# Side-chain replacements in an antibody Fv against a bAvd-like protein

This site on a bacterial bAvd-like domain-containing protein posed a problem of mixed chemistry. Its helices carried aromatic and aliphatic side chains among charged ones, beside a short loop with polar backbone groups. A binder had to cover the oily surfaces without burying polar groups unpaired.

Target sequence: MLIVKKAYDFSKWLLLHTGKFPKSYRFSIAVRIENSILEFTELVAVANMRNVKRPLLEQADEVLTRLRILVRLSFDMKFISLNSYEFGSSQISELGKMLGGWIKKA

Starting Fv: VH: QVQLVQSGAEVKKPGASVKVSCKASGYNFISDTIHWVRQAPGQGLEWIGYIEPVIGVPYYNQKFKNRVTMTRDTSTSTAYMELSRLRSEDTAVYYCARLEVKPGGVYDFMGIWGQGTTLTVSS VL: DIQMTQSPSSLSASVGDRVTITCKASQSIYKNSINKLNWYQQKPGKAPKLLIYAASNLQSGVPSRFSGSGSGTDFTLTISPVQAEDFATYYCQQLVYKPYTFGAGTKLELK

Structure prediction before any mutation:
Amino acid sequence: MLIVKKAYDFSKWLLLHTGKFPKSYRFSIAVRIENSILEFTELVAVANMRNVKRPLLEQADEVLTRLRILVRLSFDMKFISLNSYEFGSSQISELGKMLGGWIKKA
Amino acid sequence: QVQLVQSGAEVKKPGASVKVSCKASGYNFISDTIHWVRQAPGQGLEWIGYIEPVIGVPYYNQKFKNRVTMTRDTSTSTAYMELSRLRSEDTAVYYCARLEVKPGGVYDFMGIWGQGTTLTVSS
Amino acid sequence: DIQMTQSPSSLSASVGDRVTITCKASQSIYKNSINKLNWYQQKPGKAPKLLIYAASNLQSGVPSRFSGSGSGTDFTLTISPVQAEDFATYYCQQLVYKPYTFGAGTKLELK
Repeated sequence: MLIVKKAYDFSKWLLLHTGKFPKSYRFSIAVRIENSILEFTELVAVANMRNVKRPLLEQADEVLTRLRILVRLSFDMKFISLNSYEFGSSQISELGKMLGGWIKKA
Repeated sequence: QVQLVQSGAEVKKPGASVKVSCKASGYNFISDTIHWVRQAPGQGLEWIGYIEPVIGVPYYNQKFKNRVTMTRDTSTSTAYMELSRLRSEDTAVYYCARLEVKPGGVYDFMGIWGQGTTLTVSS
Repeated sequence: DIQMTQSPSSLSASVGDRVTITCKASQSIYKNSINKLNWYQQKPGKAPKLLIYAASNLQSGVPSRFSGSGSGTDFTLTISPVQAEDFATYYCQQLVYKPYTFGAGTKLELK
């Protein structure tokens, strides 16, 4: 399923970038980002396997909102470059469009 | 040593396509975007776009969007740029460049450039 | 698109001179507390070489006679003292808004 593949690919990119965060923020911002994209990926993967999908998809939408905020915060705190922020933000937006379309059908 | 090595010079007719390669060595290829920049004879530099190597997602300058395709092969650490429907105005040297990020994550810059690939488009 | 206007388009100097090259952005390129302006040197037949990043930071291996300054829209590259090997064309580039535009270049000719 395309959203699951895209979430998995984006998690690889995020883990690479959070690995470069200052050590003092590894247990706060970096861990929260990593957990958020992994949780999102799990929710959409499990939703693909369930008959009743909507509660999982709505939870995924809430997680994606948290991820967007944390990625913006990381940019504002200067943990990621402008180019990286623009790329990450664009991928989060694409995931949101896919998720929104899926919720509409569920 | 960190380097980008590009494919050799090309001569093409109008309407043809060209595909330029950019092989990276000496660093982790997937850690940084590869950008493409061209320079027409006697002219300045023009940014074409980039490829993000982890996912393989490109971003193109709108001027080129319908004619350019950027890809990469992580197994060979190579980025590619293909330009189609060539015109005489596409005659230029085409460079690949690594967008590096200093430790701490905010300063990005094109510090490593390929040697350039000369494209001549003539009828 | 952000226009990057360099001046002068060319200049001549002797070894030992102080030269100043300017670059003006059509809108501010100060973002997130950083001026995203790079300076490059290019010699004929060669790829551009990075000199200065983020307006004022000297790239590793670049001689200290090169310096950068400025903020917002107005930026300056200074070479003091000019050496024989500094004969080249110099470009500025902004890295805030895509497309990442370059100035038209400034050719430094040695007398």

Every structure and binding verdict here came from computation rather than experiment. Residues were numbered sequentially along each chain, not by an antibody scheme. Each trial was built on and compared with the reference, the best design up to that point.

## Trial 1: light-chain K31R + Y97K

Neither light-chain Lys31 in CDR-L1 nor Tyr97 in CDR-L3 touched the target steadily. Replacing both was computed to be favorable, and the variant became the reference. Arg31 lay against target Leu82, as did light-chain Lys36, while Lys97 found no lasting partner. Heavy-chain Ser31 gained a backbone hydrogen bond to target Lys20. Better coverage of Leu82 may have helped, though neither replacement was tested alone.

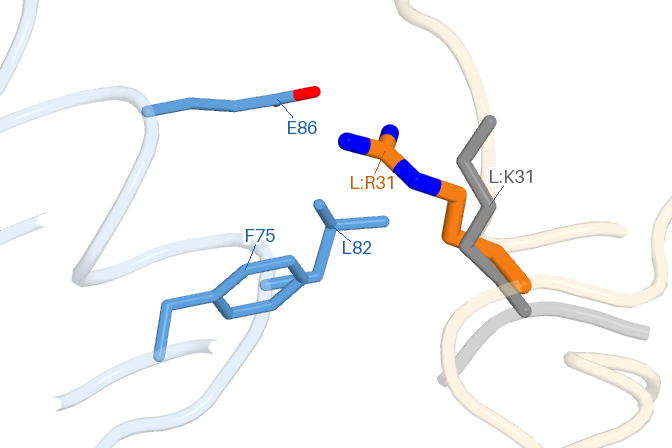
Light-chain K31R with target Phe75, Leu82 and Glu86, showing the old side chain in gray, the new in orange and target residues in blue. Here and below, any dashes link polar atoms that lie close in one sampled model; the description keeps to bonds found in a majority of the models.

## Trial 2: heavy-chain E52D + V54L

In CDR-H2, Glu52 rested against target Trp13 and Phe87, and Val54 against target Lys12 and Trp13. The pair was computed to be strongly unfavorable. No reliable bound arrangement emerged, so contacts could not explain the loss.

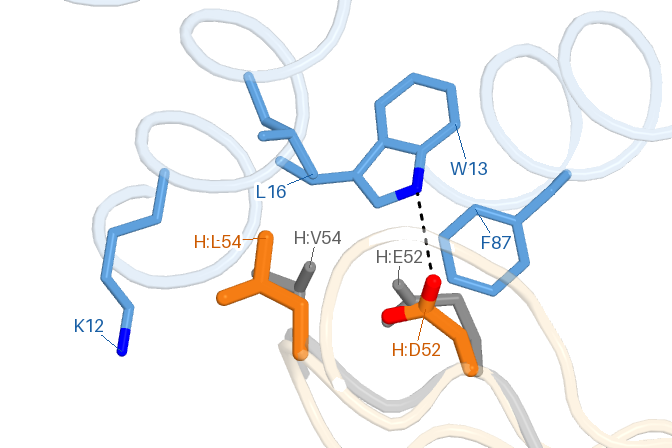
Heavy-chain E52D + V54L with target Lys12, Trp13, Leu16 and Phe87.

## Trial 3: light-chain K36Y + V96L

Lys36 in CDR-L1 lay against target Leu82, while Val96 in CDR-L3 only grazed target Leu82 and Glu86. Computed to be strongly favorable, this variant became the new reference. Tyr36 and Leu96 kept the same partners, but other contacts shifted. Heavy-chain Val106 reached target Phe79 and Ile80, and heavy-chain Asp108 gained a hydrogen bond to the backbone of target Asn83. The hydrogen bond to target Lys20 disappeared, heavy-chain Ile55 left target Phe10, and light-chain Arg31 left Leu82. The pair may have seated CDR-H3 better along the target loop.

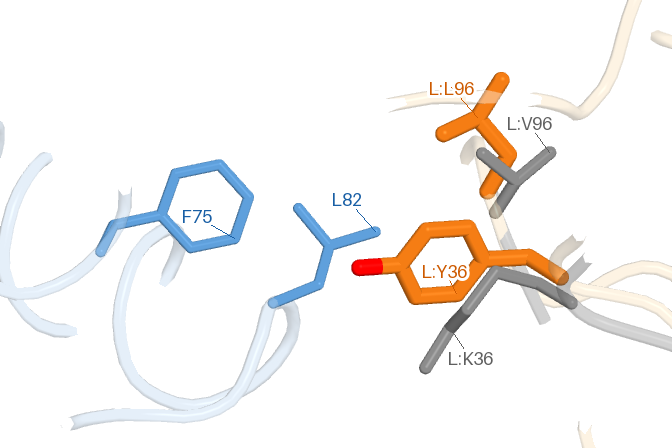
Light-chain K36Y + V96L with target Phe75 and Leu82.

## Trial 4: heavy-chain I55F + light-chain L95W

Ile55 in CDR-H2 contacted target Asp9, Trp13 and Phe87, and Leu95 in CDR-L3 skimmed target Leu82. The change was computed to be unfavorable. Phe55 added target Lys6, Phe10 and Gln91, while Trp95 stayed marginal. Packing contacts with target Phe75, Phe79 and Asn83 were lost, suggesting that the added bulk disturbed the fit elsewhere.

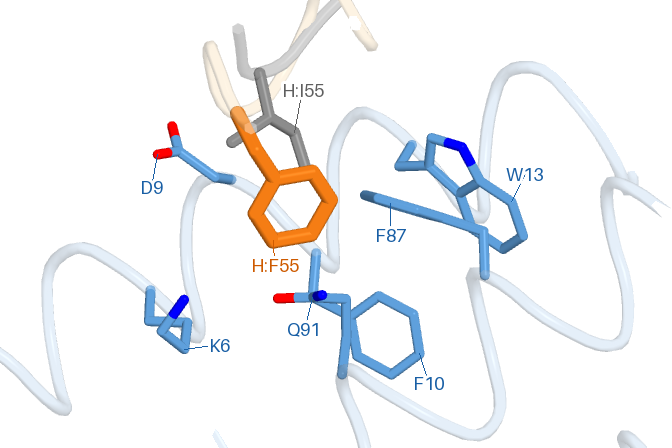
Heavy-chain I55F with target Asp9, Phe10, Trp13 and Phe87.

## Trial 5: light-chain I34W + Y36N

In CDR-L1, Ile34 brushed target Lys78 and Tyr36 leaned on target Leu82. The computed effect was neutral, and the reference stayed. Trp34 remained peripheral and Asn36 scarcely reached Leu82. Heavy-chain Val101 now met target Ser81, and light-chain Lys98 hydrogen-bonded to target Asn83, perhaps offsetting the lost tyrosine packing.

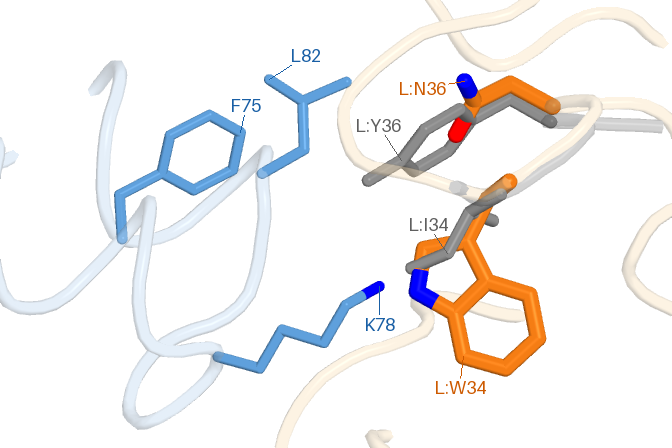
Light-chain I34W + Y36N with target Phe75, Lys78 and Leu82.

## Trial 6: heavy-chain L99I + D108L

Both CDR-H3 residues sat against target Asn83, and Asp108 also hydrogen-bonded to target Ser81 and the backbone of Leu82 and Asn83. Their replacement was computed to be strongly unfavorable. Leu108 touched Ser81 and Asn83 without those bonds, and Ile99 hardly reached Asn83. A hydrocarbon side chain probably left the target's hydrogen-bond donors unsatisfied.

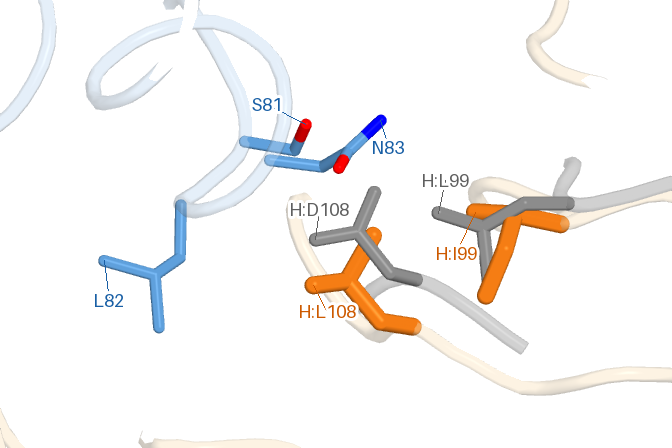
Heavy-chain L99I + D108L with target Ser81, Leu82 and Asn83.

## Trial 7: light-chain R31K + Y36K

Arg31 lay on target Phe75, near the like charge of target Arg72, and Tyr36 covered target Leu82. Restoring both lysines was computed to be highly unfavorable. Both touched Leu82, but heavy-chain Val106 lost target Phe79 and Ile80. The CDR-H3 seating seen in trial 3 appeared to depend partly on these light-chain positions.

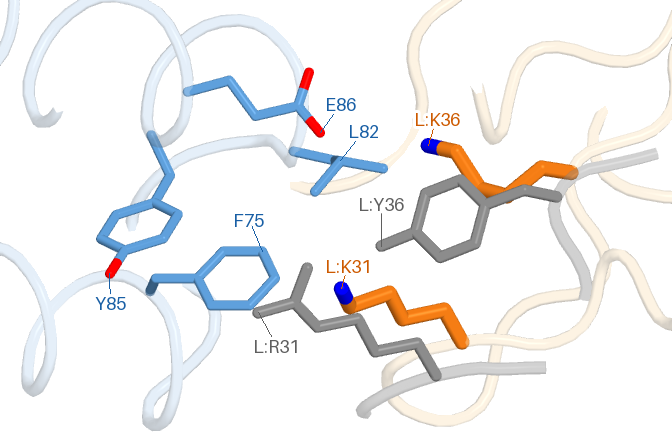
Light-chain R31K + Y36K with target Phe75, Leu82, Tyr85 and Glu86.

## Trial 8: heavy-chain Y50K + D108Y

Tyr50 in CDR-H2 met target Phe87, while Asp108 hydrogen-bonded along target Ser81 to Asn83. The result was computed to be strongly unfavorable. Lys50 traded Phe87 for a hydrogen bond to Asn83, and Tyr108 covered the aspartate's former partners without bonding to them. One new bond seemingly could not repay the lost carboxylate network and aromatic packing.

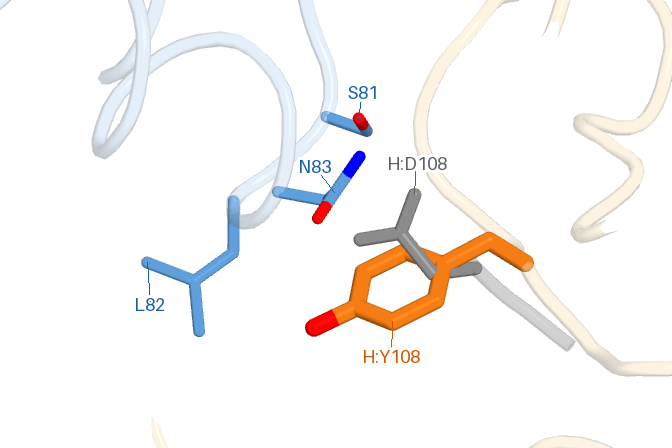
Heavy-chain D108Y with target Ser81, Leu82 and Asn83.

## Trial 9: heavy-chain E52Q + light-chain S33M

Glu52 lay against target Trp13 and Phe87, and Ser33 in CDR-L1 grazed target Lys78. These replacements were computed to be unfavorable by a wide margin. Both new residues kept the same partners, but heavy-chain Val54 lost target Lys12 and heavy-chain Ile55 lost Trp13. Removing the charge may have shifted CDR-H2, although the methionine could also have contributed.

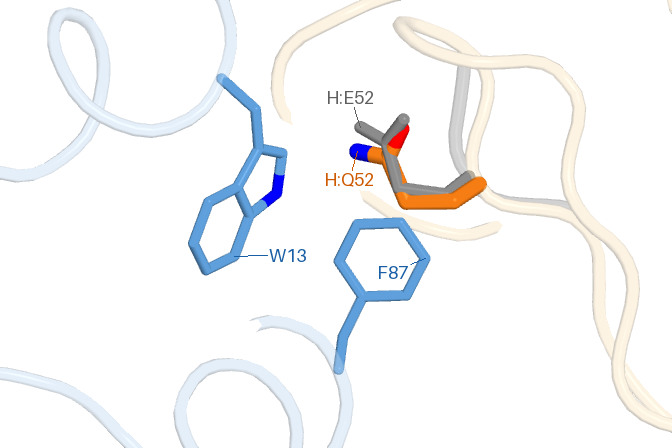
Heavy-chain E52Q with target Trp13 and Phe87.

## Trial 10: heavy-chain Y50V + light-chain Y36V

These tyrosines touched target Phe87 and Leu82, respectively. Shrinking both to valine was computed to be unfavorable. Val36 still met Leu82, but Val50 had no stable contact, probably being too short to reach Phe87. Heavy-chain Val106 also lost target Phe79.

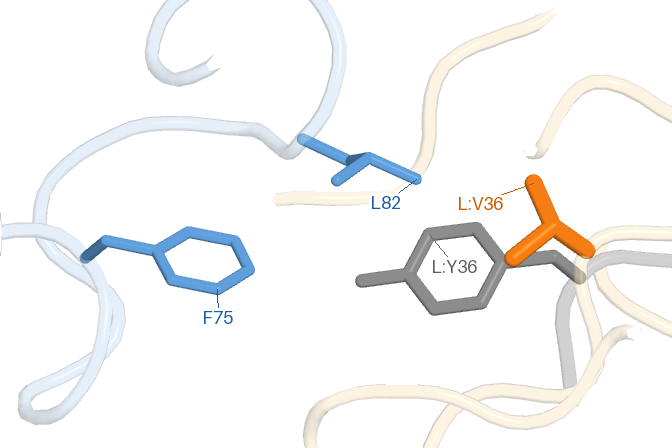
Light-chain Y36V with target Phe75 and Leu82.

## Trial 11: heavy-chain S31T + light-chain Y100N

Ser31 in CDR-H1 skimmed target Leu16 and Lys20, and Tyr100 in CDR-L3 brushed target Asn83. The pair was computed to be neutral and was not kept. Thr31 stayed marginal, Asn100 lost steady contact, and light-chain Lys98 gained a hydrogen bond to Asn83. Both positions seemed to contribute little in this reference.

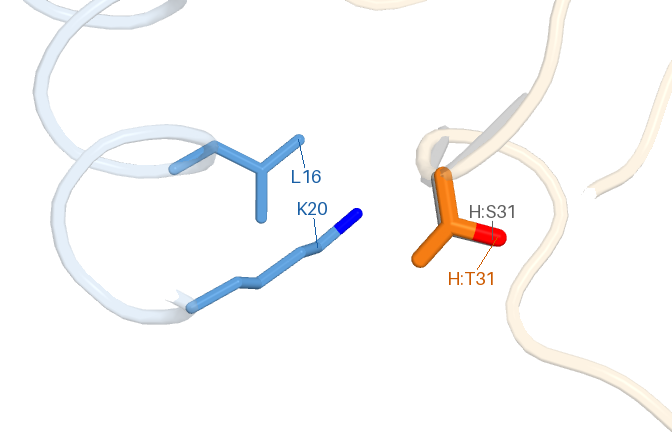
Heavy-chain S31T with target Leu16 and Lys20.

## Trial 12: heavy-chain T33S + light-chain Y36Q

Thr33 in CDR-H1 hydrogen-bonded to target Asn83, and Tyr36 rested on target Leu82. The variant was computed to be unfavorable. Gln36 retained Leu82, but Ser33 lost the bond despite having a hydroxyl. Threonine's methyl group may have helped to orient that hydroxyl.

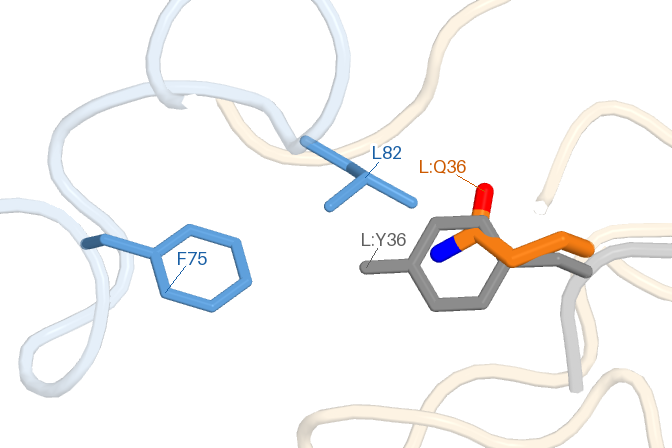
Light-chain Y36Q with target Phe75 and Leu82.

## Trial 13: heavy-chain I55W + V106F

Ile55 touched target Asp9, Trp13 and Phe87, while Val106 fitted against target Lys78, Phe79 and Ile80. Enlarging both was computed to be unfavorable. Trp55 spread onto target Lys6, Phe10 and Gln91, but Phe106 kept only Lys78, and light-chain Asn32 lost its packing with target Phe75. Wider helix coverage apparently did not make up for a poorer fit at the loop.

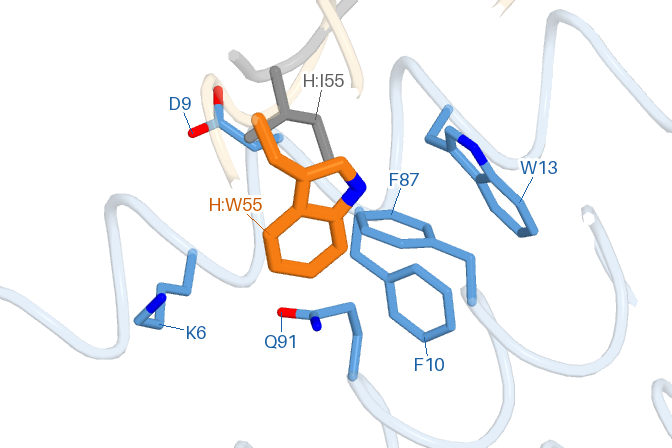
Heavy-chain I55W with target Lys6, Phe10, Trp13 and Gln91.

## Trial 14: heavy-chain I55Y + D108W

Ile55 sat on the target's Trp13 and Phe87 patch, and Asp108 bonded to target Ser81, Leu82 and Asn83. Aromatic rings at both positions were computed to be strongly unfavorable. The complex could not be modelled with confidence, leaving crowding and lost hydrogen bonds as conjectures.

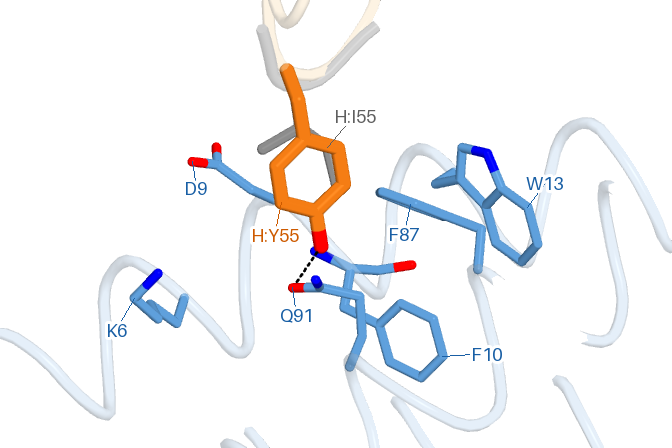
Heavy-chain I55Y with target Asp9, Phe10, Trp13 and Phe87.

## Trial 15: heavy-chain V57A + V106I

Val57 in CDR-H2 touched target Phe87, and Val106 lay along target Lys78 to Ile80. With the effect computed to be neutral, the reference was retained. Ala57 and Ile106 kept all those partners, suggesting that both positions tolerated modest aliphatic changes.

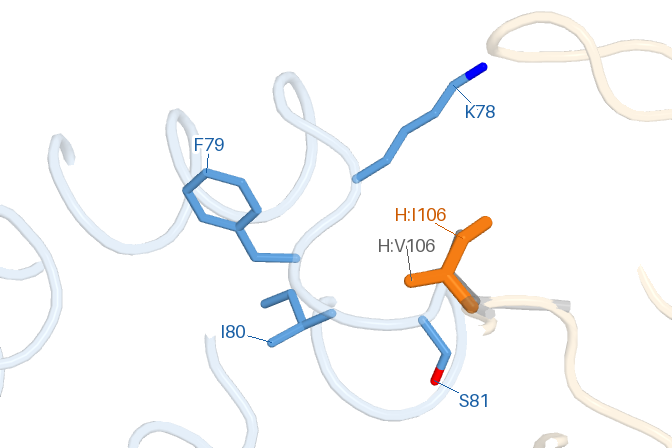
Heavy-chain V106I with target Lys78, Phe79, Ile80 and Ser81.

## Trial 16: heavy-chain E52W + light-chain S33P

Glu52 contacted target Trp13 and Phe87, while Ser33 only brushed target Lys78. This combination was computed to be unfavorable. Trp52 added target His17 and Pro33 stayed marginal, but light-chain Asn32 lost both its hydrogen bond and its packing with target Phe75. Proline may have distorted CDR-L1, or the tryptophan may have tilted the Fv.

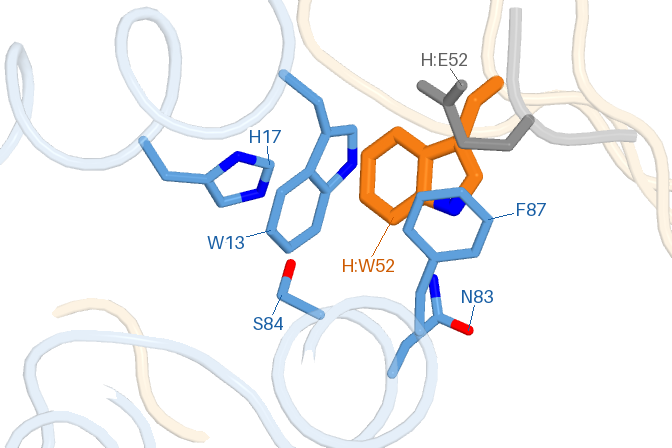
Heavy-chain E52W with target Trp13, His17 and Phe87.

## Light-chain K31R + K36Y + V96L + Y97K

The best design was the one from trial 3, which also carried the trial 1 replacements. It was computed to be strongly favorable relative to the start, with a confidently predicted interface.

Final Fv: VH: QVQLVQSGAEVKKPGASVKVSCKASGYNFISDTIHWVRQAPGQGLEWIGYIEPVIGVPYYNQKFKNRVTMTRDTSTSTAYMELSRLRSEDTAVYYCARLEVKPGGVYDFMGIWGQGTTLTVSS VL: DIQMTQSPSSLSASVGDRVTITCKASQSIYRNSINYLNWYQQKPGKAPKLLIYAASNLQSGVPSRFSGSGSGTDFTLTISPVQAEDFATYYCQQLLKKPYTFGAGTKLELK

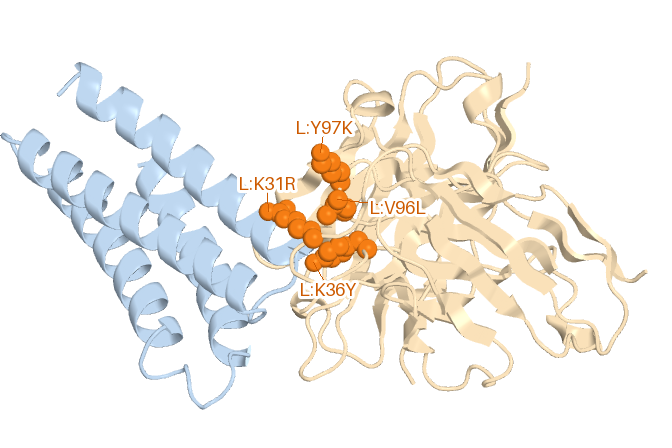
The final complex, with the target in pale blue, the binder in pale orange and side chains differing from the start as orange spheres.

Because replacements came in pairs, preferences at single positions remained inferences. The predictions favored a small hydrogen-bond acceptor, aspartate, at heavy-chain 108 facing target Ser81 to Asn83, supported by heavy-chain Thr33 and Leu99. Valine or isoleucine at heavy-chain 106 suited the target loop. Around target Trp13 and Phe87, they favored heavy-chain Tyr50 and Glu52, with compact aliphatic residues at 54, 55 and 57.

On the light-chain side, they favored Arg31 and Asn32 against target Phe75 and Tyr36 on target Leu82, although Asn36 was tolerated alongside Trp34. Light-chain Lys98, never replaced, supplied a salt bridge to target Glu86. The predictions argued against bulky or oily substitutes for heavy-chain Asp108, replacing heavy-chain Glu52, aromatics at heavy-chain 55, and paired lysines at light-chain 31 and 36.